# Nanobody design against an archaeal dihydroneopterin aldolase

The target is an archaeal dihydroneopterin aldolase, an enzyme of pterin cofactor biosynthesis. The site consists of two helical stretches and their neighboring loops, and the binder is a nanobody. All structures and binding effects described here are computed predictions, not experimental observations.

Target sequence: MMSSTEKGESMLEDPLAVLLQRRGVTGVTTLALRDHVVEMELGILPEEQDRTQRIRFDVELHLIGAAAPAEDQIDQVLDYDFIIATIDAAAAGGRTNLLETVVADMLDTYMLPHEVEAASVTATKLDVYDGDAEVGCRMIRIRD

Starting nanobody: EVQLVESGGGLVQAGGSLRLSCVASGIISDSFSQAWYRQPPGNERDWVATILGDYKFYADSVKGRFTVSRDNAKNTLYLQMNSLEPEDTATYYCWDYYRRIWGQGTLVTVSS

The two are predicted to dock like this:
């Protein structure tokens, strides 16, 4: 994690980290995976049928309590493999899932460990347009 | 079409054990994220446990007593329930996160 909250310019660099700090949440470690591309069977458009398409995922998990092990699961460490395993499960979920539903389901999974205070998932379809635009979905979850 | 079918429920004395199974009927491949939920009588459905690859997550109320596992060759999700308490009485459902399908449930009754 690169904390940039002590710089004036950095207040906008990681809005979720700034929000957590303003809510009095301290000791946050951020795990980030960027530009992770997988092939998925997704979408309802005719040109999307009978093939996979490339989806780019960007994921951030904001963890608290990482310095102390969980009482019952000290061998289970949240790491980048957890981020990737969740993406792989989403990719294996079968055809016809809407991207927004996939992202919401991923956030449900990422928020299962109590250590995850907040999570952000951005999913971008890379093969929809002839290079003029990319479309995607970003969702953020914050623990209540 | 995939269906999820739970089994293994029944009546058990407090302190006892049960093993629940959830079998996927139909073609299902490479599903890594499945869960158990339970609905106590007169209450809403509560999360119990989730398995994602090698990761296993548990609700606080069942940690140390319940174990989730999966046999991918049999398309079967398991819930081993030990040290059962009357508050574990519920209908237990399996859930597939990314296919968003529920099983029909299996009733567990724990008598005191």
């Amino acid at each position: 994690m690169m904390s940039s909250t002590e710089k004036g310019e950095s207040m906008l660099e990681d809005p979720l980290a700034v929000l957590l700090q303003r809510r009095g949440v301290t000791g946050v470690t951020t795990l980030a995976l960027r530009d992770h591309v997988v092939e998925m069977e997704l979408g309802i458009l005719p040109e999307e049928q009978d093939r996979t398409q490339r989806i780019r995922f960007d994921v951030e998990l904001h963890l608290i309590g990482a310095a102390a092990p969980a009482e019952d699961q000290i061998d289970q460490v949240l790491d980048y493999d957890f981020i990737i395993a969740t993406i792989d499960a989403a990719a294996a979920g079968g055809r016809t899932n809407l991207l927004e539903t996939v992202v919401a389901d991923m956030l449900d999974t990422y928020m299962l460990p109590h250590e995850v205070e907040a999570a952000s998932v951005t999913a971008t379809k890379l093969d929809v347009y002839d290079g003029d635009a990319e479309v995607g979905c970003r969702m953020i979850r914050i623990r209540d | 079409e995939v269906q999820l079918v739970e089994s293994g429920g029944g009546l058990v004395q407090a302190g006892g054990s049960l093993r629940l199974s959830c079998v996927a009927s139909g073609i299902i491949s490479d599903s890594f994220s499945q869960a158990w939920y339970r609905q106590p009588p007169g209450n809403e459905r509560d999360w119990v446990a989730t398995i994602l690859g090698d990761y296993k997550f548990y609700a606080d109320s069942v940690k140390g007593r319940f174990t989730v596992s999966r046999d991918n060759a049999k398309n079967t999700l398991y819930l081993q329930m030990n040290s059962l308490e009357p508050e574990d009485t519920a209908t237990y459902y399996c859930w597939d996160y990314y296919r968003r399908i529920w099983g029909q449930g299996t009733l567990v009754t724990v008598s005191s």

Numbering is sequential along each chain, with no antibody scheme. Mutations are always in the binder, and each trial is made from and compared with the baseline, the best design so far.

## CDR2 and the neighboring loops

Trial 1 combines Leu52Asn and Tyr55Asn in CDR2. Leu52 rests on target Phe82, Ala85 and Thr86, while Tyr55 lies against target Asp81 and Phe82 and hydrogen-bonds to Asp79 and the Phe82 backbone. Predicted binding is greatly reduced. No reliable pose emerges, perhaps because small amides cover this largely nonpolar patch poorly.

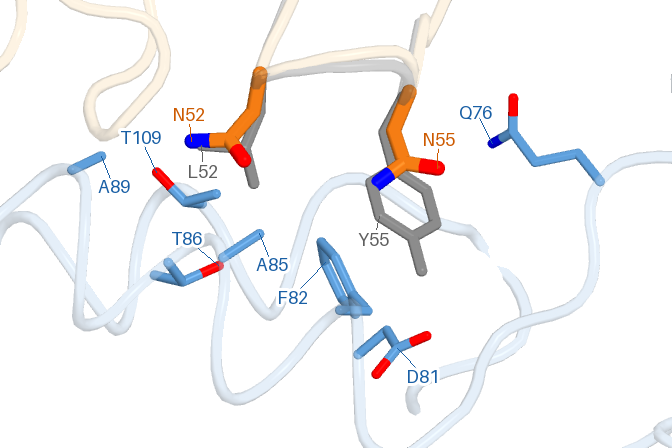
Leu52Asn and Tyr55Asn overlaid on the baseline pose, with old side chains gray, new ones orange and target residues, including Phe82 and Ala85, blue. The close-ups each come from a single predicted structure, whose polar contacts are dashed; the text counts only contacts that most of the models share.

Trial 2 pairs Thr50Met with Arg100Asn. Thr50 touches target Leu112, and Arg100 contacts target Thr101 and forms a salt bridge with Asp105. The variant is predicted to bind far worse and cannot be placed with confidence. Either the lost charge or the longer side chain at 50 could be responsible.

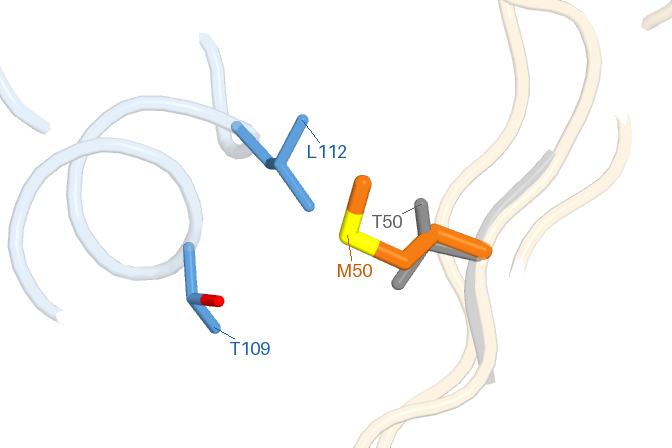
Thr50Met overlaid on the baseline pose near target Thr109 and Leu112.

Trial 3 makes Gln34Met, at a CDR1 position with no steady target contact. The modelled interaction gets weaker. Methionine does not engage the target either, so the contacts do not explain this result.

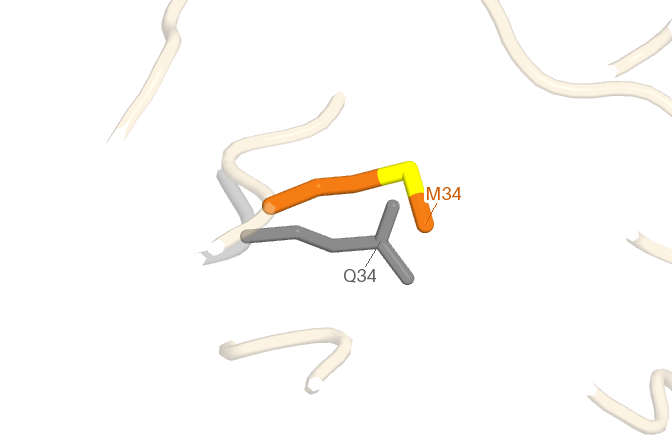
Gln34Met, with no target residue near enough to draw.

Trial 4 introduces Ser33Val and Gly53Leu. Ser33 only grazes target Ala89 and Thr109, and Gly53 makes no lasting contact. Predicted binding is improved, and the variant becomes the baseline. Val33 stays marginal, Leu53 settles on target Ala85, and binder Tyr98 gains a hydrogen bond to the backbone of target Asp105. Extra nonpolar coverage of the helix plausibly helps, although neither mutation is tested alone.

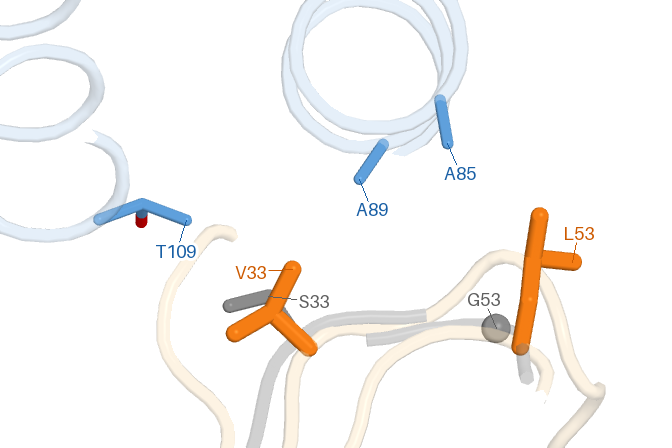
Ser33Val and Gly53Leu beside target Ala85, Ala89 and Thr109.

Trial 5 combines Leu52Tyr and Tyr55Lys. Leu52 still covers target Phe82, Ala85 and Thr86, while Tyr55 touches target Gln76 and Phe82 and keeps its hydrogen bonds. This design is predicted to bind much more weakly. Its pose is unresolved, and crowding at 52 or loss of the ring at 55 could each account for that.

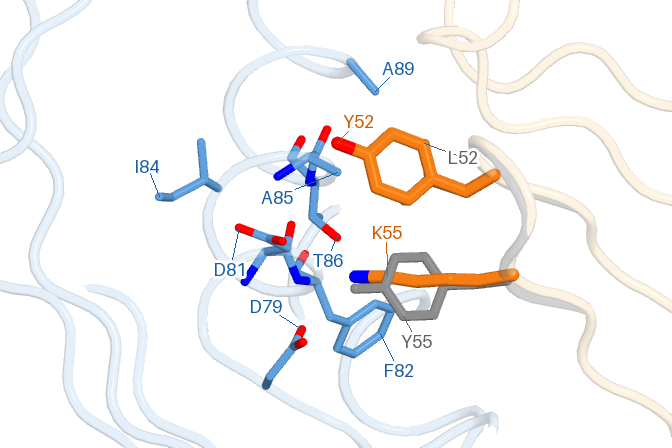
Leu52Tyr and Tyr55Lys overlaid on the baseline pose near target Asp79, Phe82 and Ala85.

## Between the helices and around target Phe82

Trial 6 makes Tyr98Leu in CDR3. Tyr98 contacts target Ala89, Ala90, Asp105 and Met106, and hydrogen-bonds to Thr109 and the backbones of Asp105 and Met106. Predicted binding is sharply reduced. No dependable pose is found, probably because leucine has neither the reach nor the hydroxyl to link the two helices.

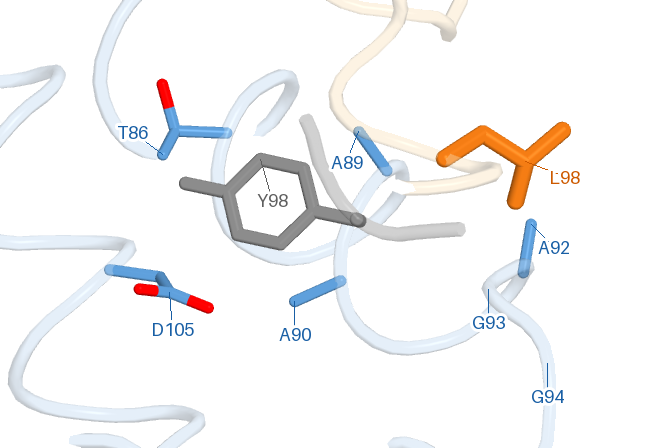
Tyr98Leu near target Ala89, Ala90 and Asp105.

Trial 7 pairs Leu52Val with Phe57Leu. Leu52 sits on target Phe82, Ala85 and Thr86, and Phe57 on target Phe82, Leu112 and Pro113. Predicted binding is essentially unchanged, so the baseline stays. In a shifted pose, Val52 loses target Phe82 and Leu57 loses Leu112. Binder Phe32 gains target Ala89 and Ala92, which may offset those losses.

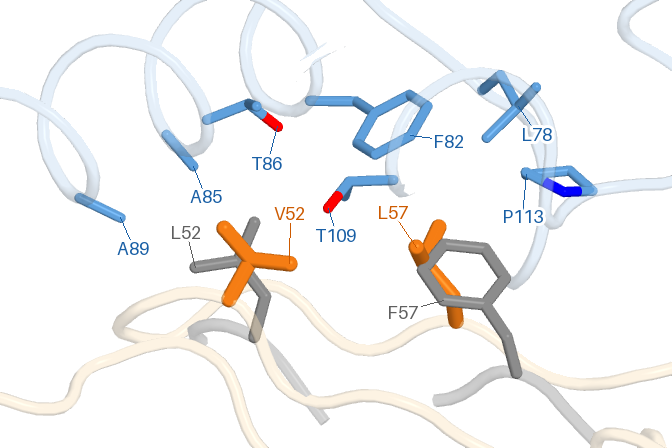
Leu52Val and Phe57Leu beside target Phe82, Ala85, Thr86 and Pro113.

Trial 8 applies Tyr55Asn alone, replacing the ring that touches target Gln76 and Phe82 and hydrogen-bonds to Asp79. The modelled interaction gets far weaker, with no settled pose. Asparagine can form hydrogen bonds but probably lacks the reach and flat surface needed here, so this mutation could by itself explain trial 1.

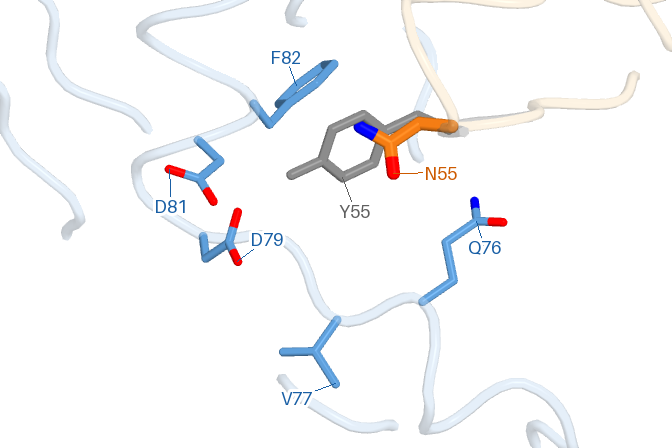
Tyr55Asn overlaid on the baseline pose near target Gln76, Asp79 and Phe82.

Trial 9 applies Leu52Val alone, shortening the side chain against target Phe82, Ala85 and Thr86. The variant is predicted to bind more tightly and is carried forward. Val52 retains only Phe82, so a better fit is a likelier explanation than added contact. The comparison also suggests that Phe57Leu cancels this benefit in trial 7.

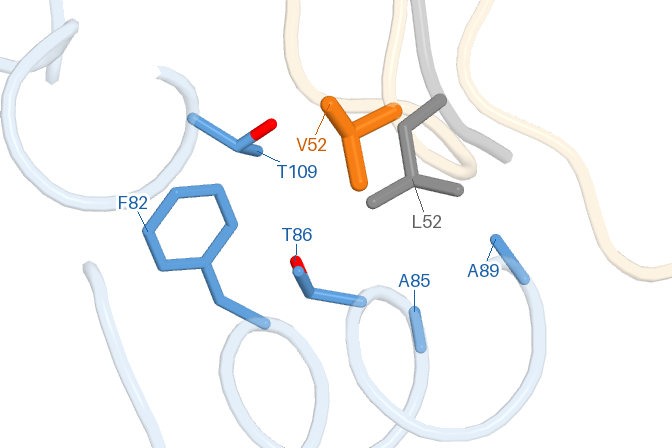
Leu52Val beside target Phe82, Ala85 and Thr86.

## CDR1 and CDR3 along the helices

Trial 10 combines Ser31Gln and Tyr98Asn. Ser31 touches target Asp88, and Tyr98 bridges the helices from target Ala89 to Thr109. Predicted binding is greatly reduced. The pose moves, Gln31 barely reaches the target, and Asn98 has only target Ala89 and a backbone hydrogen bond with Gly93. Losing the bridge is the likely cause, though it is not isolated here.

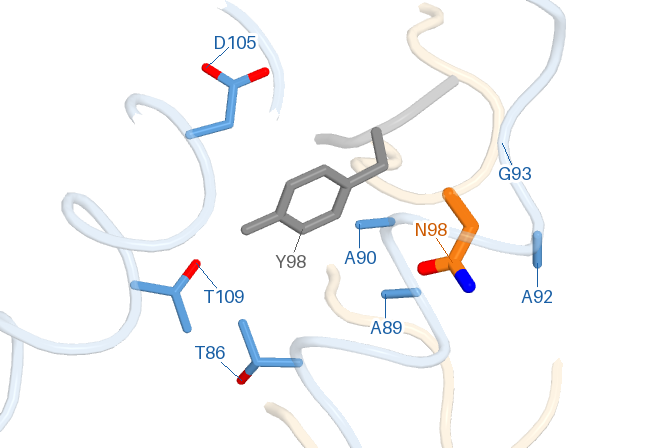
Tyr98Asn near target Ala89, Gly93 and Asp105.

Trial 11 introduces Thr50Val and Arg99Asn. Thr50 contacts target Leu112, while Arg99 lies on target Gly93 and hydrogen-bonds to the Ala92 backbone. The design is predicted to bind much worse, and its placement is uncertain. Asparagine may be too short to reach that backbone, but loss of the threonine hydroxyl may also matter.

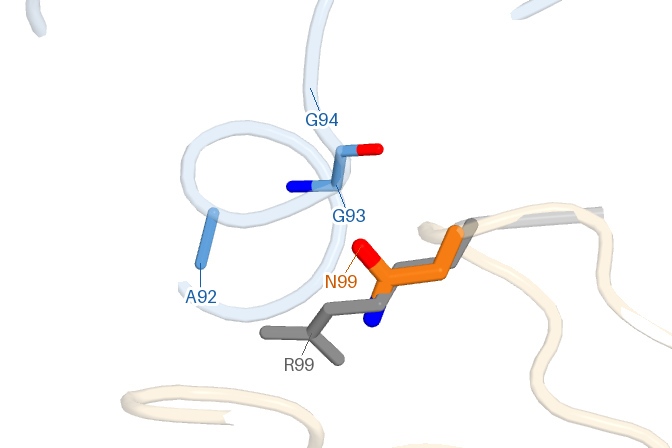
Arg99Asn overlaid on the baseline pose near target Ala92, Gly93 and Gly94.

Trial 12 makes Tyr98Trp, enlarging the ring that hydrogen-bonds to target Thr109 and the Asp105 and Met106 backbones. The modelled interaction gets much weaker. Tryptophan still contacts target Ala89, Ala90, Asp105 and Met106, but the hydrogen bonds disappear. Together with the leucine and asparagine variants, this suggests that the pose needs tyrosine's particular shape and hydroxyl.

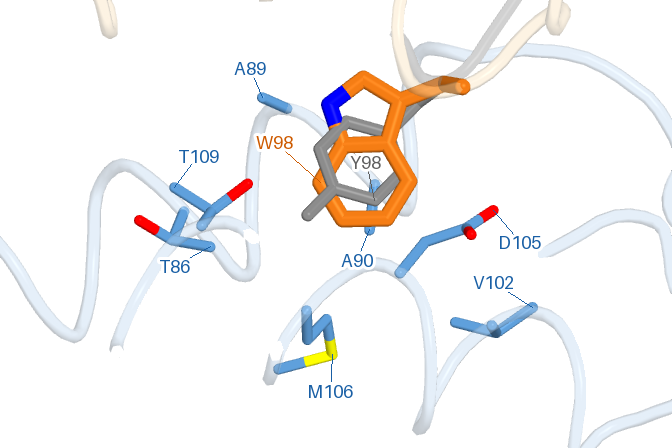
Tyr98Trp among target Ala89, Ala90, Asp105 and Met106.

Trial 13 makes Ser31Asn, where serine touches target Asp88. Predicted binding is about the same, and serine is kept. Asn31 has no steady contact, and small gains and losses occur elsewhere, so the Asp88 contact appears dispensable.

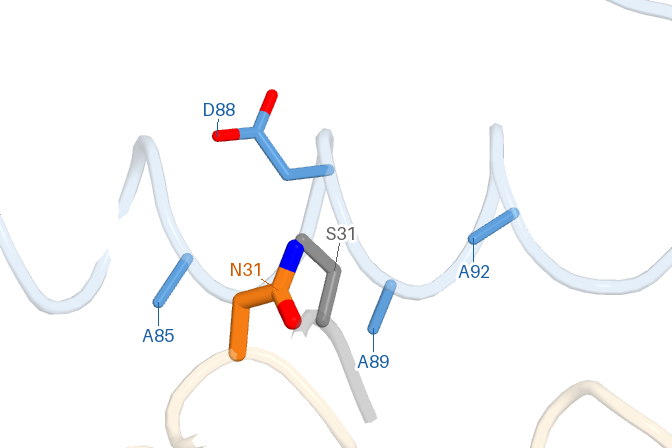
Ser31Asn near target Ala85, Asp88 and Ala89.

## The nonpolar patch and its edges

Trial 14 pairs Tyr55Ser with Tyr58Arg. Tyr55 contacts target Gln76, Leu78 and Phe82 and hydrogen-bonds to Asp79, whereas Tyr58 has no steady partner. The variant is predicted to bind far more weakly and yields no trustworthy pose. Removal of the ring at 55 is the likelier cause, given trial 8.

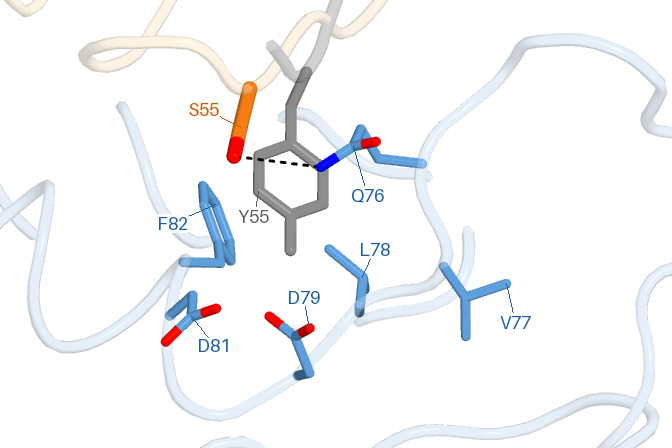
Tyr55Ser overlaid on the baseline pose near target Leu78, Asp79 and Phe82.

Trial 15 combines Ser31Tyr and Phe57Leu. Ser31 meets target Asp88, and Phe57 covers target Phe82, Leu112 and Pro113. Predicted binding is sharply reduced. The binder shifts, Tyr31 finds no steady partner, and Leu57 again misses target Leu112. Poorer nonpolar coverage may contribute, but so may the bulk at 31.

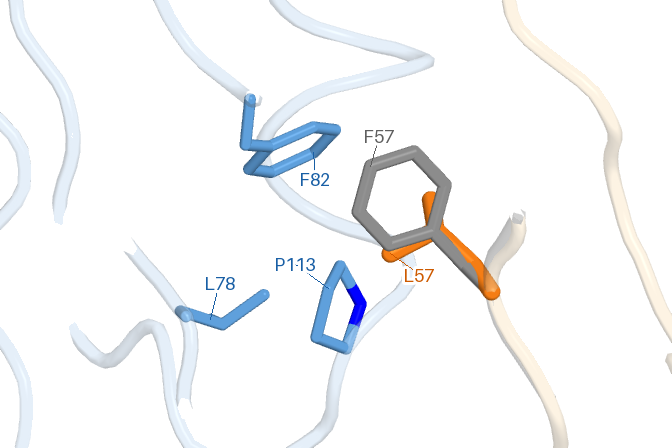
Phe57Leu near target Leu78, Phe82 and Pro113, with the old binder overlaid on the new pose.

Trial 16 introduces Val52Lys and Tyr58Phe. Val52 rests on target Phe82, and Tyr58 makes no lasting contact. The modelled interaction gets far weaker, and no pose is well supported. Burying a charge against a nonpolar surface is the more plausible cause.

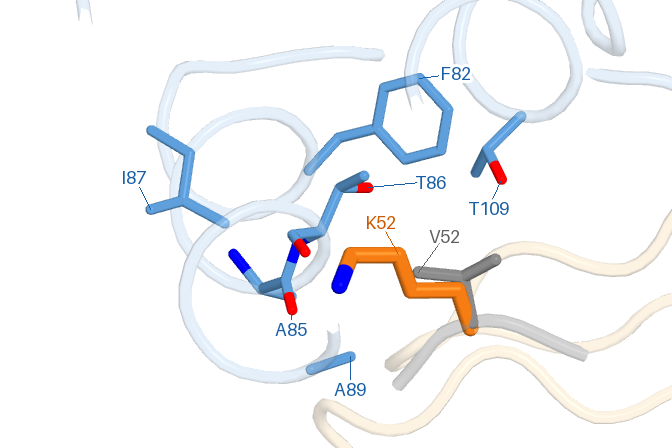
Val52Lys overlaid on the baseline pose near target Phe82, Ala85 and Thr86.

Trial 17 pairs Phe57Ile with Tyr97Gln. Phe57 lies on target Phe82, Leu112 and Pro113, while Tyr97 touches target Asp105 and Asp108 and hydrogen-bonds to the latter. The variant is predicted to bind better and becomes the baseline. Ile57 keeps all the phenylalanine's partners, and Gln97 hydrogen-bonds to target Thr109 and the Asp105 backbone. The pose shifts, bringing binder Asp30 to target Gly94 and binder Phe32 to target Ala89. Gln97 appears to take over the polar role of Tyr98, which now lies at target Gly94 and Arg95, but the gain cannot be assigned to either mutation alone.

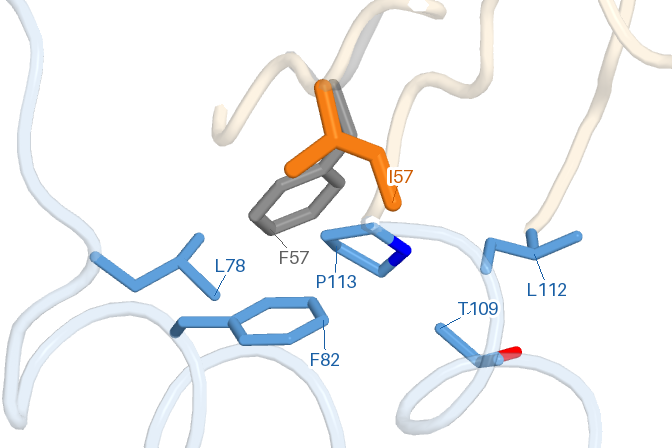
Phe57Ile near target Phe82, Leu112 and Pro113, with the old binder overlaid on the new pose.

Trial 18 makes Tyr55His. Tyr55 now hydrogen-bonds to target Asp79 and lies against Asp81, Phe82 and Ala85. Predicted binding is effectively unchanged, and tyrosine stays. Histidine keeps the packing without the hydrogen bond, suggesting that the flat ring matters more than the hydroxyl, at least in this pose.

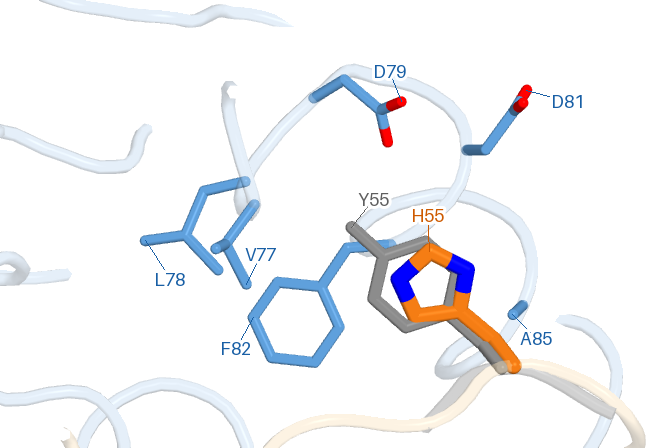
Tyr55His beside target Asp79, Asp81, Phe82 and Ala85.

## The interface as a whole

The best design, from trial 17, carries Ser33Val, Leu52Val, Gly53Leu, Phe57Ile and Tyr97Gln. It is predicted to bind far better than the starting nanobody, with a confidently modelled interface.

Final sequence: EVQLVESGGGLVQAGGSLRLSCVASGIISDSFVQAWYRQPPGNERDWVATIVLDYKIYADSVKGRFTVSRDNAKNTLYLQMNSLEPEDTATYYCWDQYRRIWGQGTLVTVSS

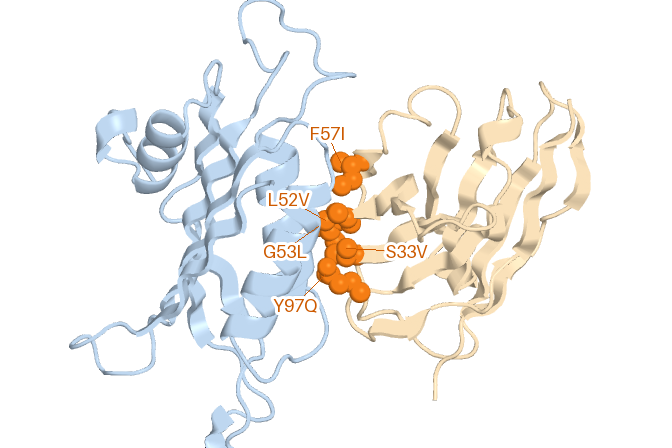
The final complex, with the target pale blue, the binder pale orange and side chains that differ from the start shown as orange spheres.

The predictions favor nonpolar coverage of target Phe82, Ala85, Ala89, Leu112 and Pro113. The binder supplies this through a compact valine at 52, leucine at 53, an aromatic ring at 55, and a residue at 57, such as isoleucine, that reaches target Leu112. Binder Phe32, Trp47 and Thr50 extend that surface.

The favored design also satisfies the polar edges. Binder Gln97 hydrogen-bonds to target Asp105 and Thr109, and Tyr98 to the backbone of target Arg95. Binder Arg100 pairs with target Asp105, and framework residues Asp60 and Lys63 meet target His114 and Glu115.

The predictions argue most directly against replacing binder Tyr98, placing asparagine at 55 or putting methionine at 34. Evidence from paired mutations only also discourages serine or lysine at 55, polar or bulky residues at 52, leucine at 57, and changes to Thr50, Arg99 or Arg100.